Reading a nanobody interface, one substitution at a time

The target is a DUF6303 family protein from Streptomyces, possibly one domain of it. The binder is a nanobody, a single antibody domain that reaches its target through three loops, the CDRs. Every structure and outcome here is computed, not measured, so real binding may differ. Residues are numbered sequentially along each chain.

Target sequence: MNLKAHMSNRADWHLFVVLMKETRWPSHDWPDGTSIPTPAERVRVLADLGYEIEPGAEWSWIEGEPIEDWDAPVLLMASVSVRPIESGDER
Starting design: QVQLQESGGGLVQAGESLRLSCAASGGTFSSYYMGWFRQAPGKEREFVASISSSGRTRYAMDFVKGRFTISRDNSKNTLYLQMNSLKPEDTAVYYCAALDGGIATTRDEFYFYWGQGTQVTVSS

Computed backbone of the complex, before any changes:
């Protein structure tokens, strides 16, 4: 399973899980003024959406290129491999 | 939230051309960084070409240089891939992808809007 979760600060911080076959994706929006979500908060939010970070996976970060307004806040995006939390019949 | 839909795929003979289209809805197309990716059976998805909101382009050097041209028409909310001199190794499902502008990348893990794909099959 090669699912990805993305997190970005375009507008307010938000996170979503990409489901290539769907047009609606599990997502979470943080309130106005929230700083970069902590690693623990990201894990909690993913779990609430039914996902967990793949063992050994690390967040990849990229920042936006400078644009005409050098005083504007930096655009940040992050991506990590995730997998569904097993919720089916178990043992 | 943006929805992307590819079209224009099909079966063609080697040496022929195809033009793929990707219609975008539900967002501000003109601000997006757009890309094309492809995935052949049994292979990993690979970068083909990308274009910024201002029209700067990037191409995968090994496979597409000189044969493929990416373009966009912001008035029609449509991304294009012109594929000339097609070869059997170009056979794949082609995906249109987008991310919010201000970032340029060939790394598929940062594209978060994806189409369903269109099949291109090139027979020898």
């Amino acid at each position: 399973m090669n699912l990805k979760a993305h997190m970005s600060n375009r507008a307010d911080w938000h996170l979503f899980v990409v489901l290539m076959k769907e047009t609606r994706w599990p997502s979470h929006d943080w309130p106005d003024g929230t700083s970069i979500p902590t690693p623990a908060e990201r894990v909690r939010v993913l779990a609430d959406l039914g996902y967990e970070i793949e063992p050994g996976a690390e967040w990849s970060w990229i920042e936006g290129e400078p644009i005409e307004d050098w005083d504007a806040p930096v655009l940040l995006m992050a991506s990590v491999s995730v997998r569904p939390i097993e919720s089916g019949d178990e043992r | 939230q943006v929805q992307l839909q590819e079209s224009g795929g099909g079966l063609v003979q080697a040496g022929e051309s195809l033009r793929l289209s990707c219609a975008a809805s539900g967002g501000t197309f003109s601000s997006y960084y757009m890309g094309w990716f492809r995935q052949a059976p049994g292979k990993e998805r690979e970068f083909v070409a990308s274009i910024s909101s201002s029209g700067r382009t990037r191409y995968a050097m090994d496979f597409v240089k000189g044969r493929f041209t990416i373009s966009r028409d912001n008035s029609k909310n449509t991304l294009y891939l012109q594929m000339n001199s097609l070869k059997p190794e170009d056979t794949a499902v082609y995906y249109c992808a987008a991310l919010d502008g201000g970032i340029a990348t060939t790394r598929d893990e940062f594209y978060f809007y994806w189409g369903q794909g269109t099949q291109v099959t090139v027979s020898s």

In the starting model, the long CDR3 loop does most of the work. Binder Phe110 and Ile103 lie against target strands around Ile62 and Met77, with Ile103 also touching Leu75 in a loop. Phe112 sits among target His6, Phe16, Trp25 and Met77, and Tyr113 rests on Trp25. At the loop's other end, Asp100 forms a salt bridge with target Arg10. This design is the first template; each candidate is compared with the template of the moment, and replaces it only if it is predicted to do better.

What happens when a candidate carries I103V + R107D? Both positions are in CDR3. Ile103 packs against target Ile62, Leu75 and Met77, while Arg107 only grazes Ser60. One substitution trims a greasy side chain; the other reverses a charge.
Result: The modelled interaction gets weaker, and the template stays. Neither new residue is placed with confidence. Valine's smaller surface may fill the greasy patch less well, but the charge reversal could matter too.

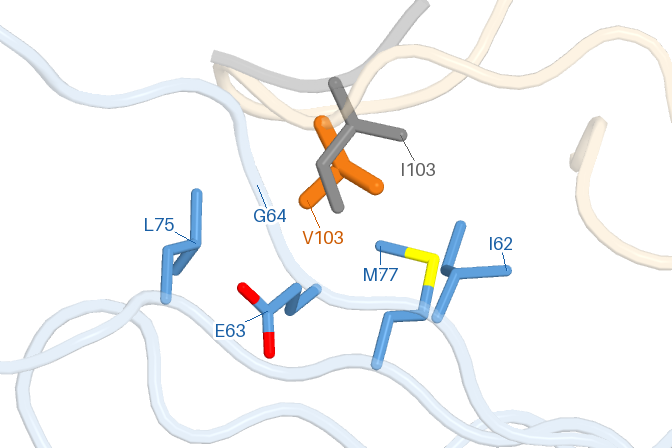
Close-up of I103V, with the old side chain gray, the new one orange and target residues blue, including Ile62, Leu75 and Met77. The close-ups each come from a single predicted structure, whose polar contacts are dashed; the text counts only contacts that most of the models share.

Can the far end of CDR3 take Y111H + F112L? Tyr111 makes only slight contact with target His6. Phe112 is more deeply engaged, against His6, Phe16, Trp25 and Met77.
Result: This candidate is predicted to destabilize the complex, so the template is kept. The model gives no dependable position for His111 or Leu112. Losing the aromatic ring at 112 is a plausible cause, though the pair is not separated.

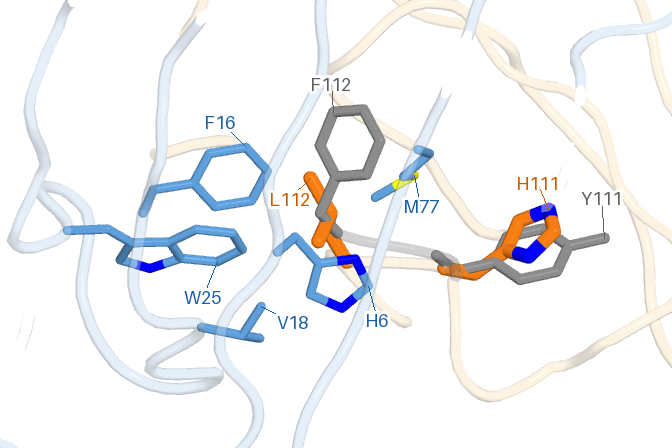
Close-up of Y111H + F112L, with target His6, Phe16, Trp25 and Met77 among the residues drawn.

What if D100Y + I103S changes both a charged and a greasy contact? Asp100 pairs with target Arg10 in a salt bridge, and Ile103 covers Ile62, Leu75 and Met77.
Result: The modelled interaction weakens, and the template does not change. Tyr100 and Ser103 have no reliable placement. Tyrosine has no negative charge to offer Arg10, and serine is small and polar for a greasy patch; either could contribute.

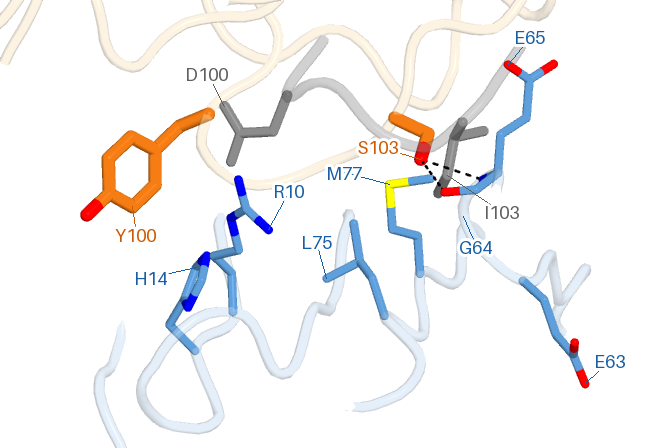
Close-up of D100Y + I103S, with target Arg10, Leu75 and Met77 among the residues drawn.

How much do two phenylalanines matter? The next candidate is F110Q + F112S. Phe110 spans target Ser60, Trp61, Ile62, Met77, Ala78 and Ser79; Phe112 touches His6, Phe16, Trp25 and Met77.
Result: The complex is predicted to be less stable, and the template remains. Neither replacement settles into a trustworthy pose. Both swaps put polar side chains where greasy ones had been, which probably suits this surface poorly.

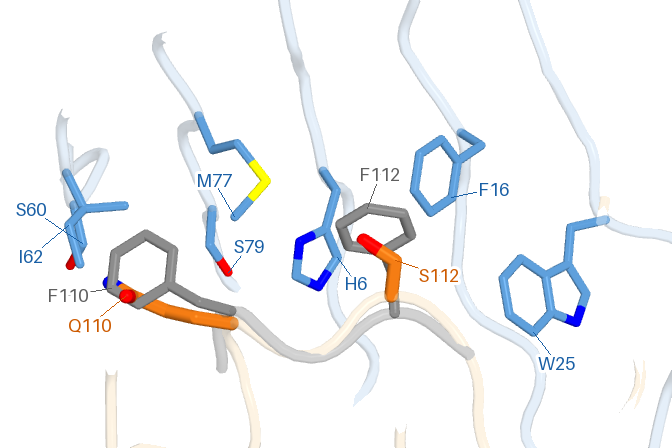
Close-up of F110Q + F112S, laid onto the earlier design's pose, with target Phe16, Trp25, Ile62 and Met77 among the residues drawn.

Does a CDR2 position outside the main contact area respond to R56H? In the template, Arg56 has no steady contact with the target.
Result: There is essentially no predicted change, so the template stays as it is. His56 makes no steady contact either, which fits the flat outcome.

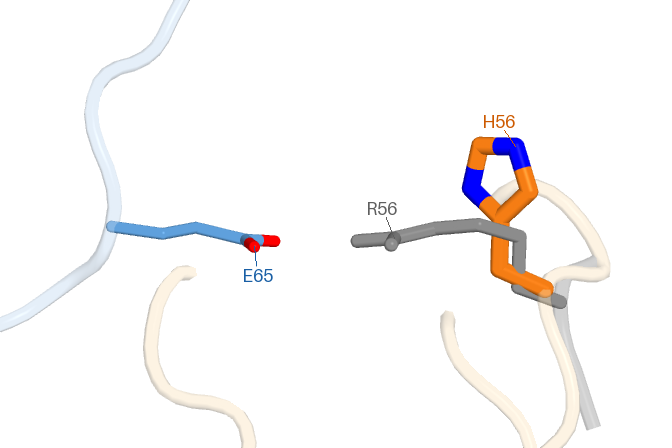
Close-up of R56H, with target Glu65 drawn.

What do two isoleucines do side by side, in F112I + Y113I? Phe112 packs on target His6, Phe16, Trp25 and Met77, and its neighbor Tyr113 on Trp25.
Result: The modelled interaction gets stronger, and this candidate becomes the template. Ile112 keeps His6, Phe16 and Trp25 but gives up Met77; Ile113 stays on Trp25. A backbone hydrogen bond from binder Gly101 to Arg10 also disappears. The contacts therefore do not explain the gain, and the two substitutions cannot be credited separately.

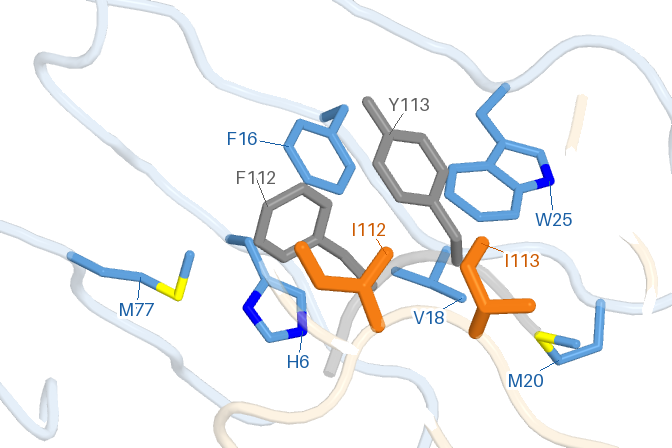
Close-up of F112I + Y113I, with target His6, Phe16, Trp25 and Met77 among the residues drawn.

Would a larger side chain help at A104Y? Ala104, in CDR3, is a small residue resting against target Glu65.
Result: The candidate is predicted to destabilize the complex, and the template holds. Tyr104 still touches Glu65, and Ile103 gains contact with Gly64, but Ile112 loses Trp25. The added bulk may disturb the loop's fit elsewhere.

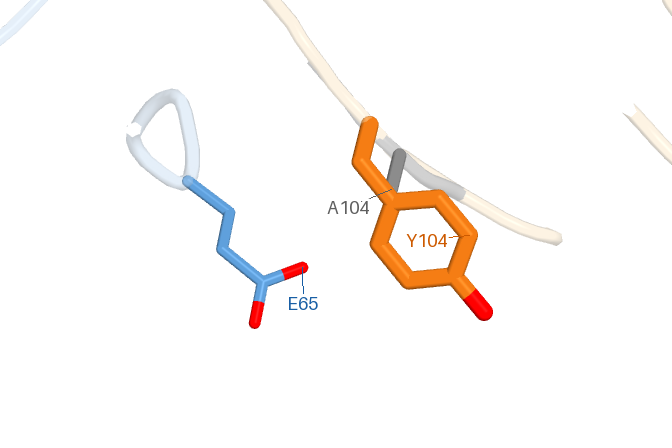
Close-up of A104Y, with target Glu65 drawn.

What follows from D100H + E109D? Asp100 packs on target Arg10 and forms a salt bridge with it. Glu109 contributes through its backbone, with a hydrogen bond to Ser79.
Result: The modelled interaction becomes much weaker, leaving the template in place. Neither His100 nor Asp109 is confidently positioned. Histidine lacks aspartate's negative charge, a likely handicap beside Arg10, but the share due to E109D is unknown.

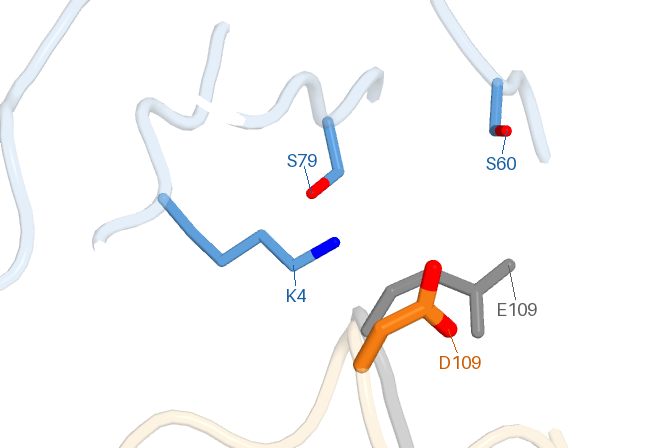
Close-up of E109D, with target Lys4, Ser60 and Ser79 drawn.

Is R58L a harmless swap? Arg58 lies in CDR2 and has no steady target contact in the template.
Result: No: the complex is predicted to be strongly destabilized, and the template is retained. Leu58 has no dependable placement. Since Arg58 was not touching the target steadily, the contacts give no reason for so large a loss.

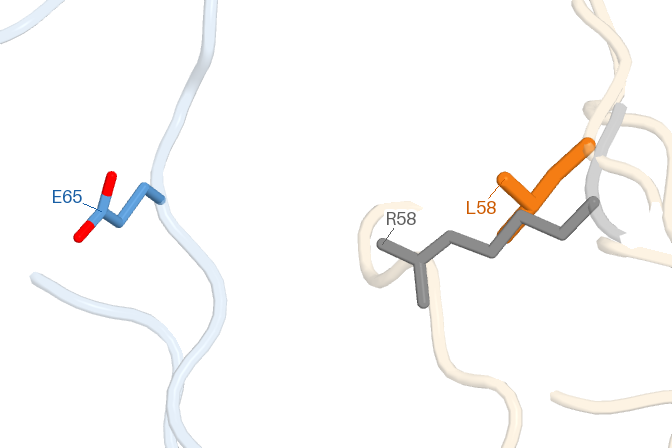
Close-up of R58L, with target Glu65 drawn.

What does an aromatic ring do at I103F? Ile103 touches target Ile62, Leu75 and Met77 near the middle of the interface.
Result: The modelled interaction gets much stronger, and the candidate becomes the new template. Phe103 keeps all three contacts and adds Glu63, Gly64 and Leu76, while Gly101 regains its backbone hydrogen bond to Arg10. With only one substitution made, the gain belongs to it; the larger, greasy ring probably covers more of the patch.

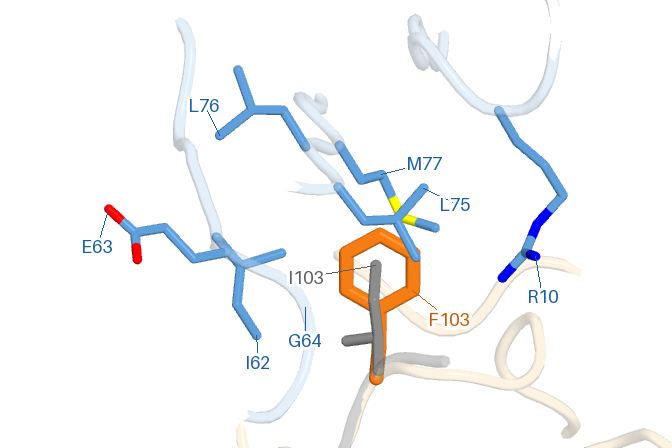
Close-up of I103F, with target Ile62, Gly64, Leu75 and Met77 among the residues drawn.

Can a single hydroxyl group matter, as in F110Y? Phe110 lies across target Ser60, Trp61, Ile62, Met77, Ala78 and Ser79.
Result: The complex is predicted to be strongly destabilized, so the template is unchanged. Tyr110's side chain does gain hydrogen bonds to the backbone of Ser60 and Trp61, and Glu109 gains a backbone one to His6. Yet packing on Trp61 is lost, as is Ile113's contact with Trp25. The added polar group may cost more here than its new bonds repay.

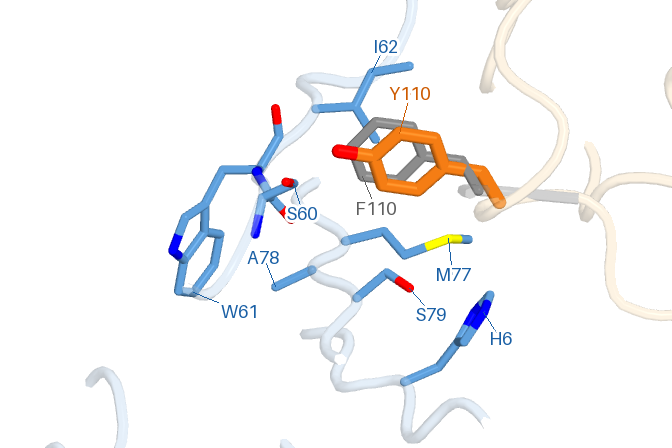
Close-up of F110Y, with target Ser60, Trp61, Ile62 and Met77 among the residues drawn.

Can CDR2 be drawn into the interface with S53W + R58T? Neither Ser53 nor Arg58 has a steady target contact.
Result: The prediction is practically level with the template, which is kept. Trp53 and Thr58 also lack steady contacts, and Gly101 loses its backbone hydrogen bond to Arg10. A large aromatic residue probably adds little if it does not reach the target.

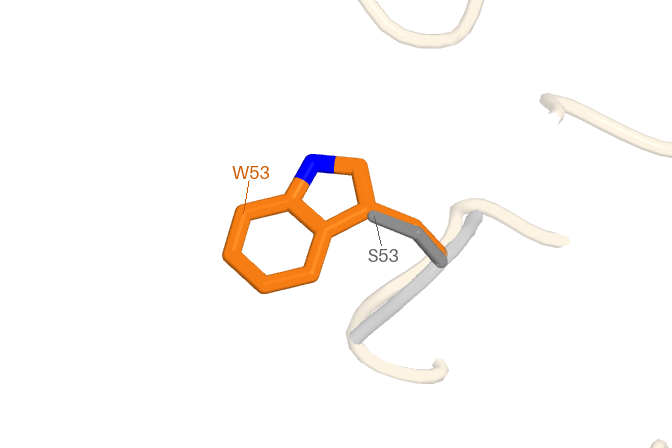
Close-up of S53W, with no target residue close enough to be drawn.

How does CDR3 respond to G102K + Y111T? Gly102 shares a backbone-to-backbone hydrogen bond with target Glu65, and Tyr111 skims His6.
Result: The modelled interaction weakens greatly, and the template stands. Lys102 and Thr111 both lack a credible pose. Glycine has no side chain, so lysine's bulk may be hard to fit at 102, although Y111T could also contribute.

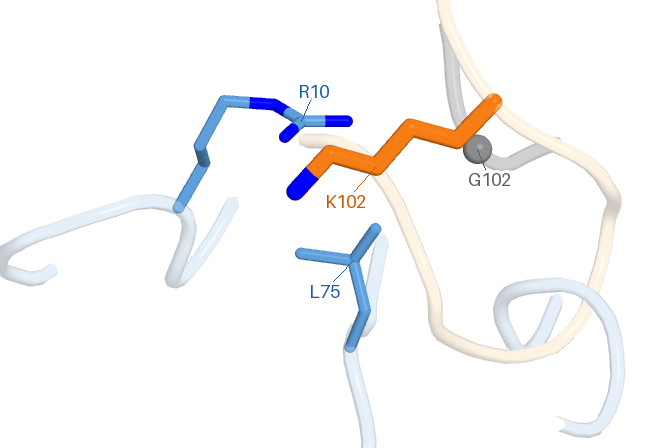
Close-up of G102K, laid onto the earlier design's pose, with target Arg10 and Leu75 drawn.

Could new packing make up for a missing charge in D100G + G102Y? Asp100 holds target Arg10 in a salt bridge; Gly102 keeps its backbone pairing with Glu65.
Result: A large destabilization is predicted, and the template carries on. Tyr102 retains the Glu65 hydrogen bond and packs on Arg10 and Leu75, but Gly100 touches nothing steadily. Contacts from Gly101 to Arg10, Ile112 to His6 and Ile113 to Trp25 are also lost. Removing the charge next to Arg10 may be part of the reason.

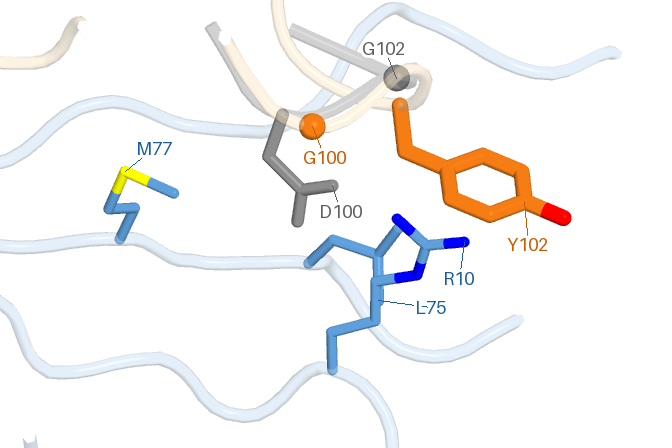
Close-up of D100G + G102Y, with target Arg10, Leu75 and Met77 drawn.

What does the ring at 103 contribute, judged by F103V? Phe103 covers target Ile62, Glu63, Gly64, Leu75, Leu76 and Met77.
Result: The modelled interaction gets far weaker, so Phe103 stays in the template. Val103 reaches only Ile62, Leu75 and Met77. Also missing are Gly101's bond to Arg10, Ala104's contact with Glu65 and Phe110's with Met77. Valine is probably too small to cover the same surface.

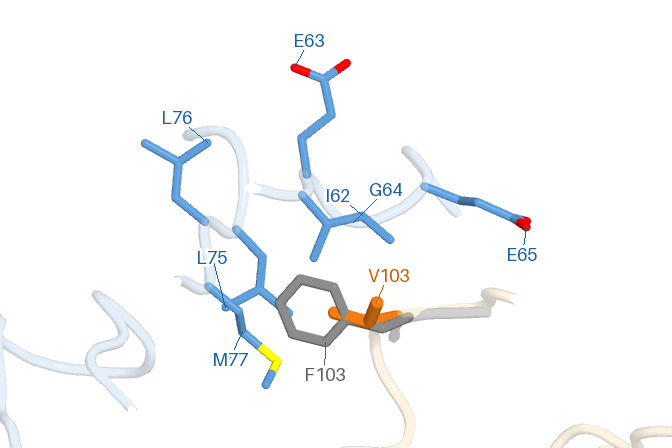
Close-up of F103V, with target Ile62, Gly64, Leu75 and Met77 among the residues drawn.

What if tyrosine returns to 113, in R58T + I113Y? Arg58 has no steady target contact, while Ile113 packs on target Trp25.
Result: This candidate is predicted to stabilize the complex further, and it becomes the template. Tyr113 touches both Trp25 and Met20, whereas Thr58 makes no steady contact. The larger aromatic side chain may explain the gain, but a share from R58T cannot be ruled out.

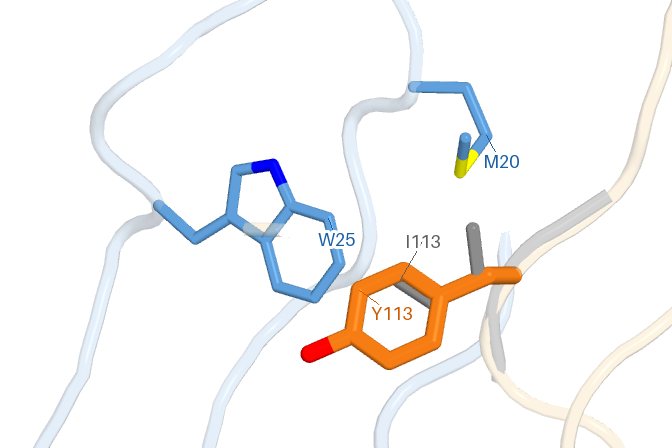
Close-up of I113Y, with target Met20 and Trp25 drawn.

Can position 103 hold a charge, as in F103E? Phe103 sits against target Ile62, Glu63, Gly64, Leu75, Leu76 and Met77.
Result: The complex is predicted to be severely destabilized, and the template keeps its phenylalanine. Glu103 finds no confident position. A negative charge is likely a poor match for a largely greasy patch that also has Glu63 nearby.

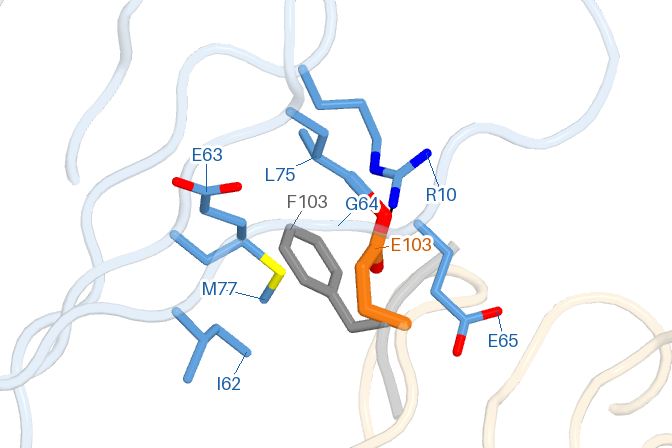
Close-up of F103E, with target Ile62, Glu63, Leu75 and Met77 among the residues drawn.

Will a greasy side chain without a ring do at 110, in G102D + F110L? Gly102 has its backbone hydrogen bond with target Glu65, and Phe110 spans Ser60, Trp61, Ile62, Met77, Ala78 and Ser79.
Result: The modelled interaction gets much weaker, and the template is not replaced. The binder shifts its pose. Asp102 keeps the Glu65 bond, but Leu110 packs only on Ile62 and Met77, with a backbone hydrogen bond to His6. Contacts from Gly101 to Arg10 and Ala104 to Glu65 vanish. Leucine may cover too little, though G102D clouds the verdict.

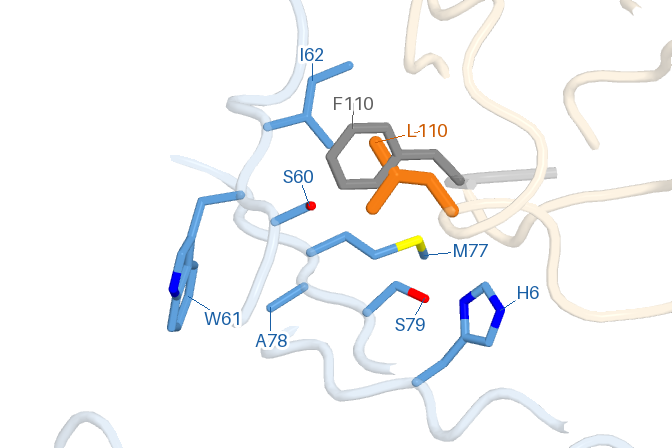
Close-up of F110L, with target Ser60, Trp61, Ile62 and Met77 among the residues drawn.

The best design overall is therefore the one carrying R58T + I103F + F112I relative to the start, with Tyr113 back in its original form. It is predicted to stabilize the complex far more than the starting design does.

Final design: QVQLQESGGGLVQAGESLRLSCAASGGTFSSYYMGWFRQAPGKEREFVASISSSGRTTYAMDFVKGRFTISRDNSKNTLYLQMNSLKPEDTAVYYCAALDGGFATTRDEFYIYWGQGTQVTVSS

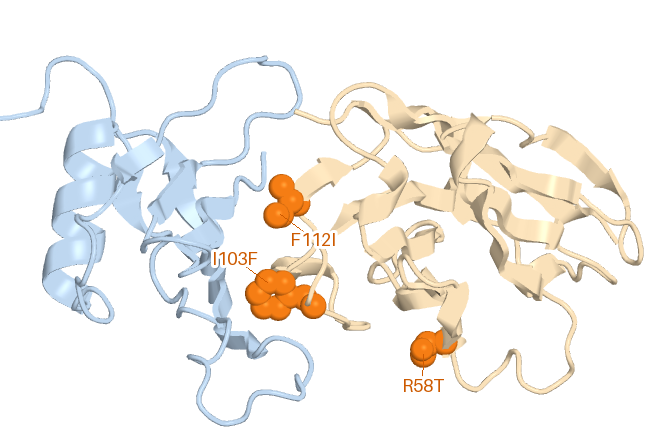
The whole final complex, with the target pale blue, the binder pale orange, and the side chains that differ from the start shown as orange spheres.

What does this target want from a binder? The predictions favor a CDR3 that lays large, greasy side chains over the patch around target Ile62, Leu75 and Met77. Position 103 gives the clearest lesson: phenylalanine beats isoleucine and valine in single swaps, and glutamate fares badly. Position 110 also favors phenylalanine. Tyrosine alone is much worse there, while glutamine and leucine lost only in combined changes.

Near target His6, Phe16 and Trp25, isoleucine at 112 appears in the best design, but it arrived with a second substitution. Tyrosine at 113 looks favorable beside it, with the same caution. Small residues seem to suit the turn near Glu65: A104Y alone does worse, and every change at Gly102 came with another substitution and a large loss.

Keeping Asp100 near target Arg10 is also sensible. Each replacement there lost, always in company, although the final model shows no steady salt bridge from it; there, Gly101's backbone holds Arg10. In CDR2, leucine at 58 is best avoided, while threonine appears tolerated. Changes at 53 and 56 made little difference when tried, but Arg56 forms a salt bridge with Glu65 in the final model, so it is worth keeping. Above all, the predictions warn against putting polar or charged groups into the greasy center, even when they bring new hydrogen bonds.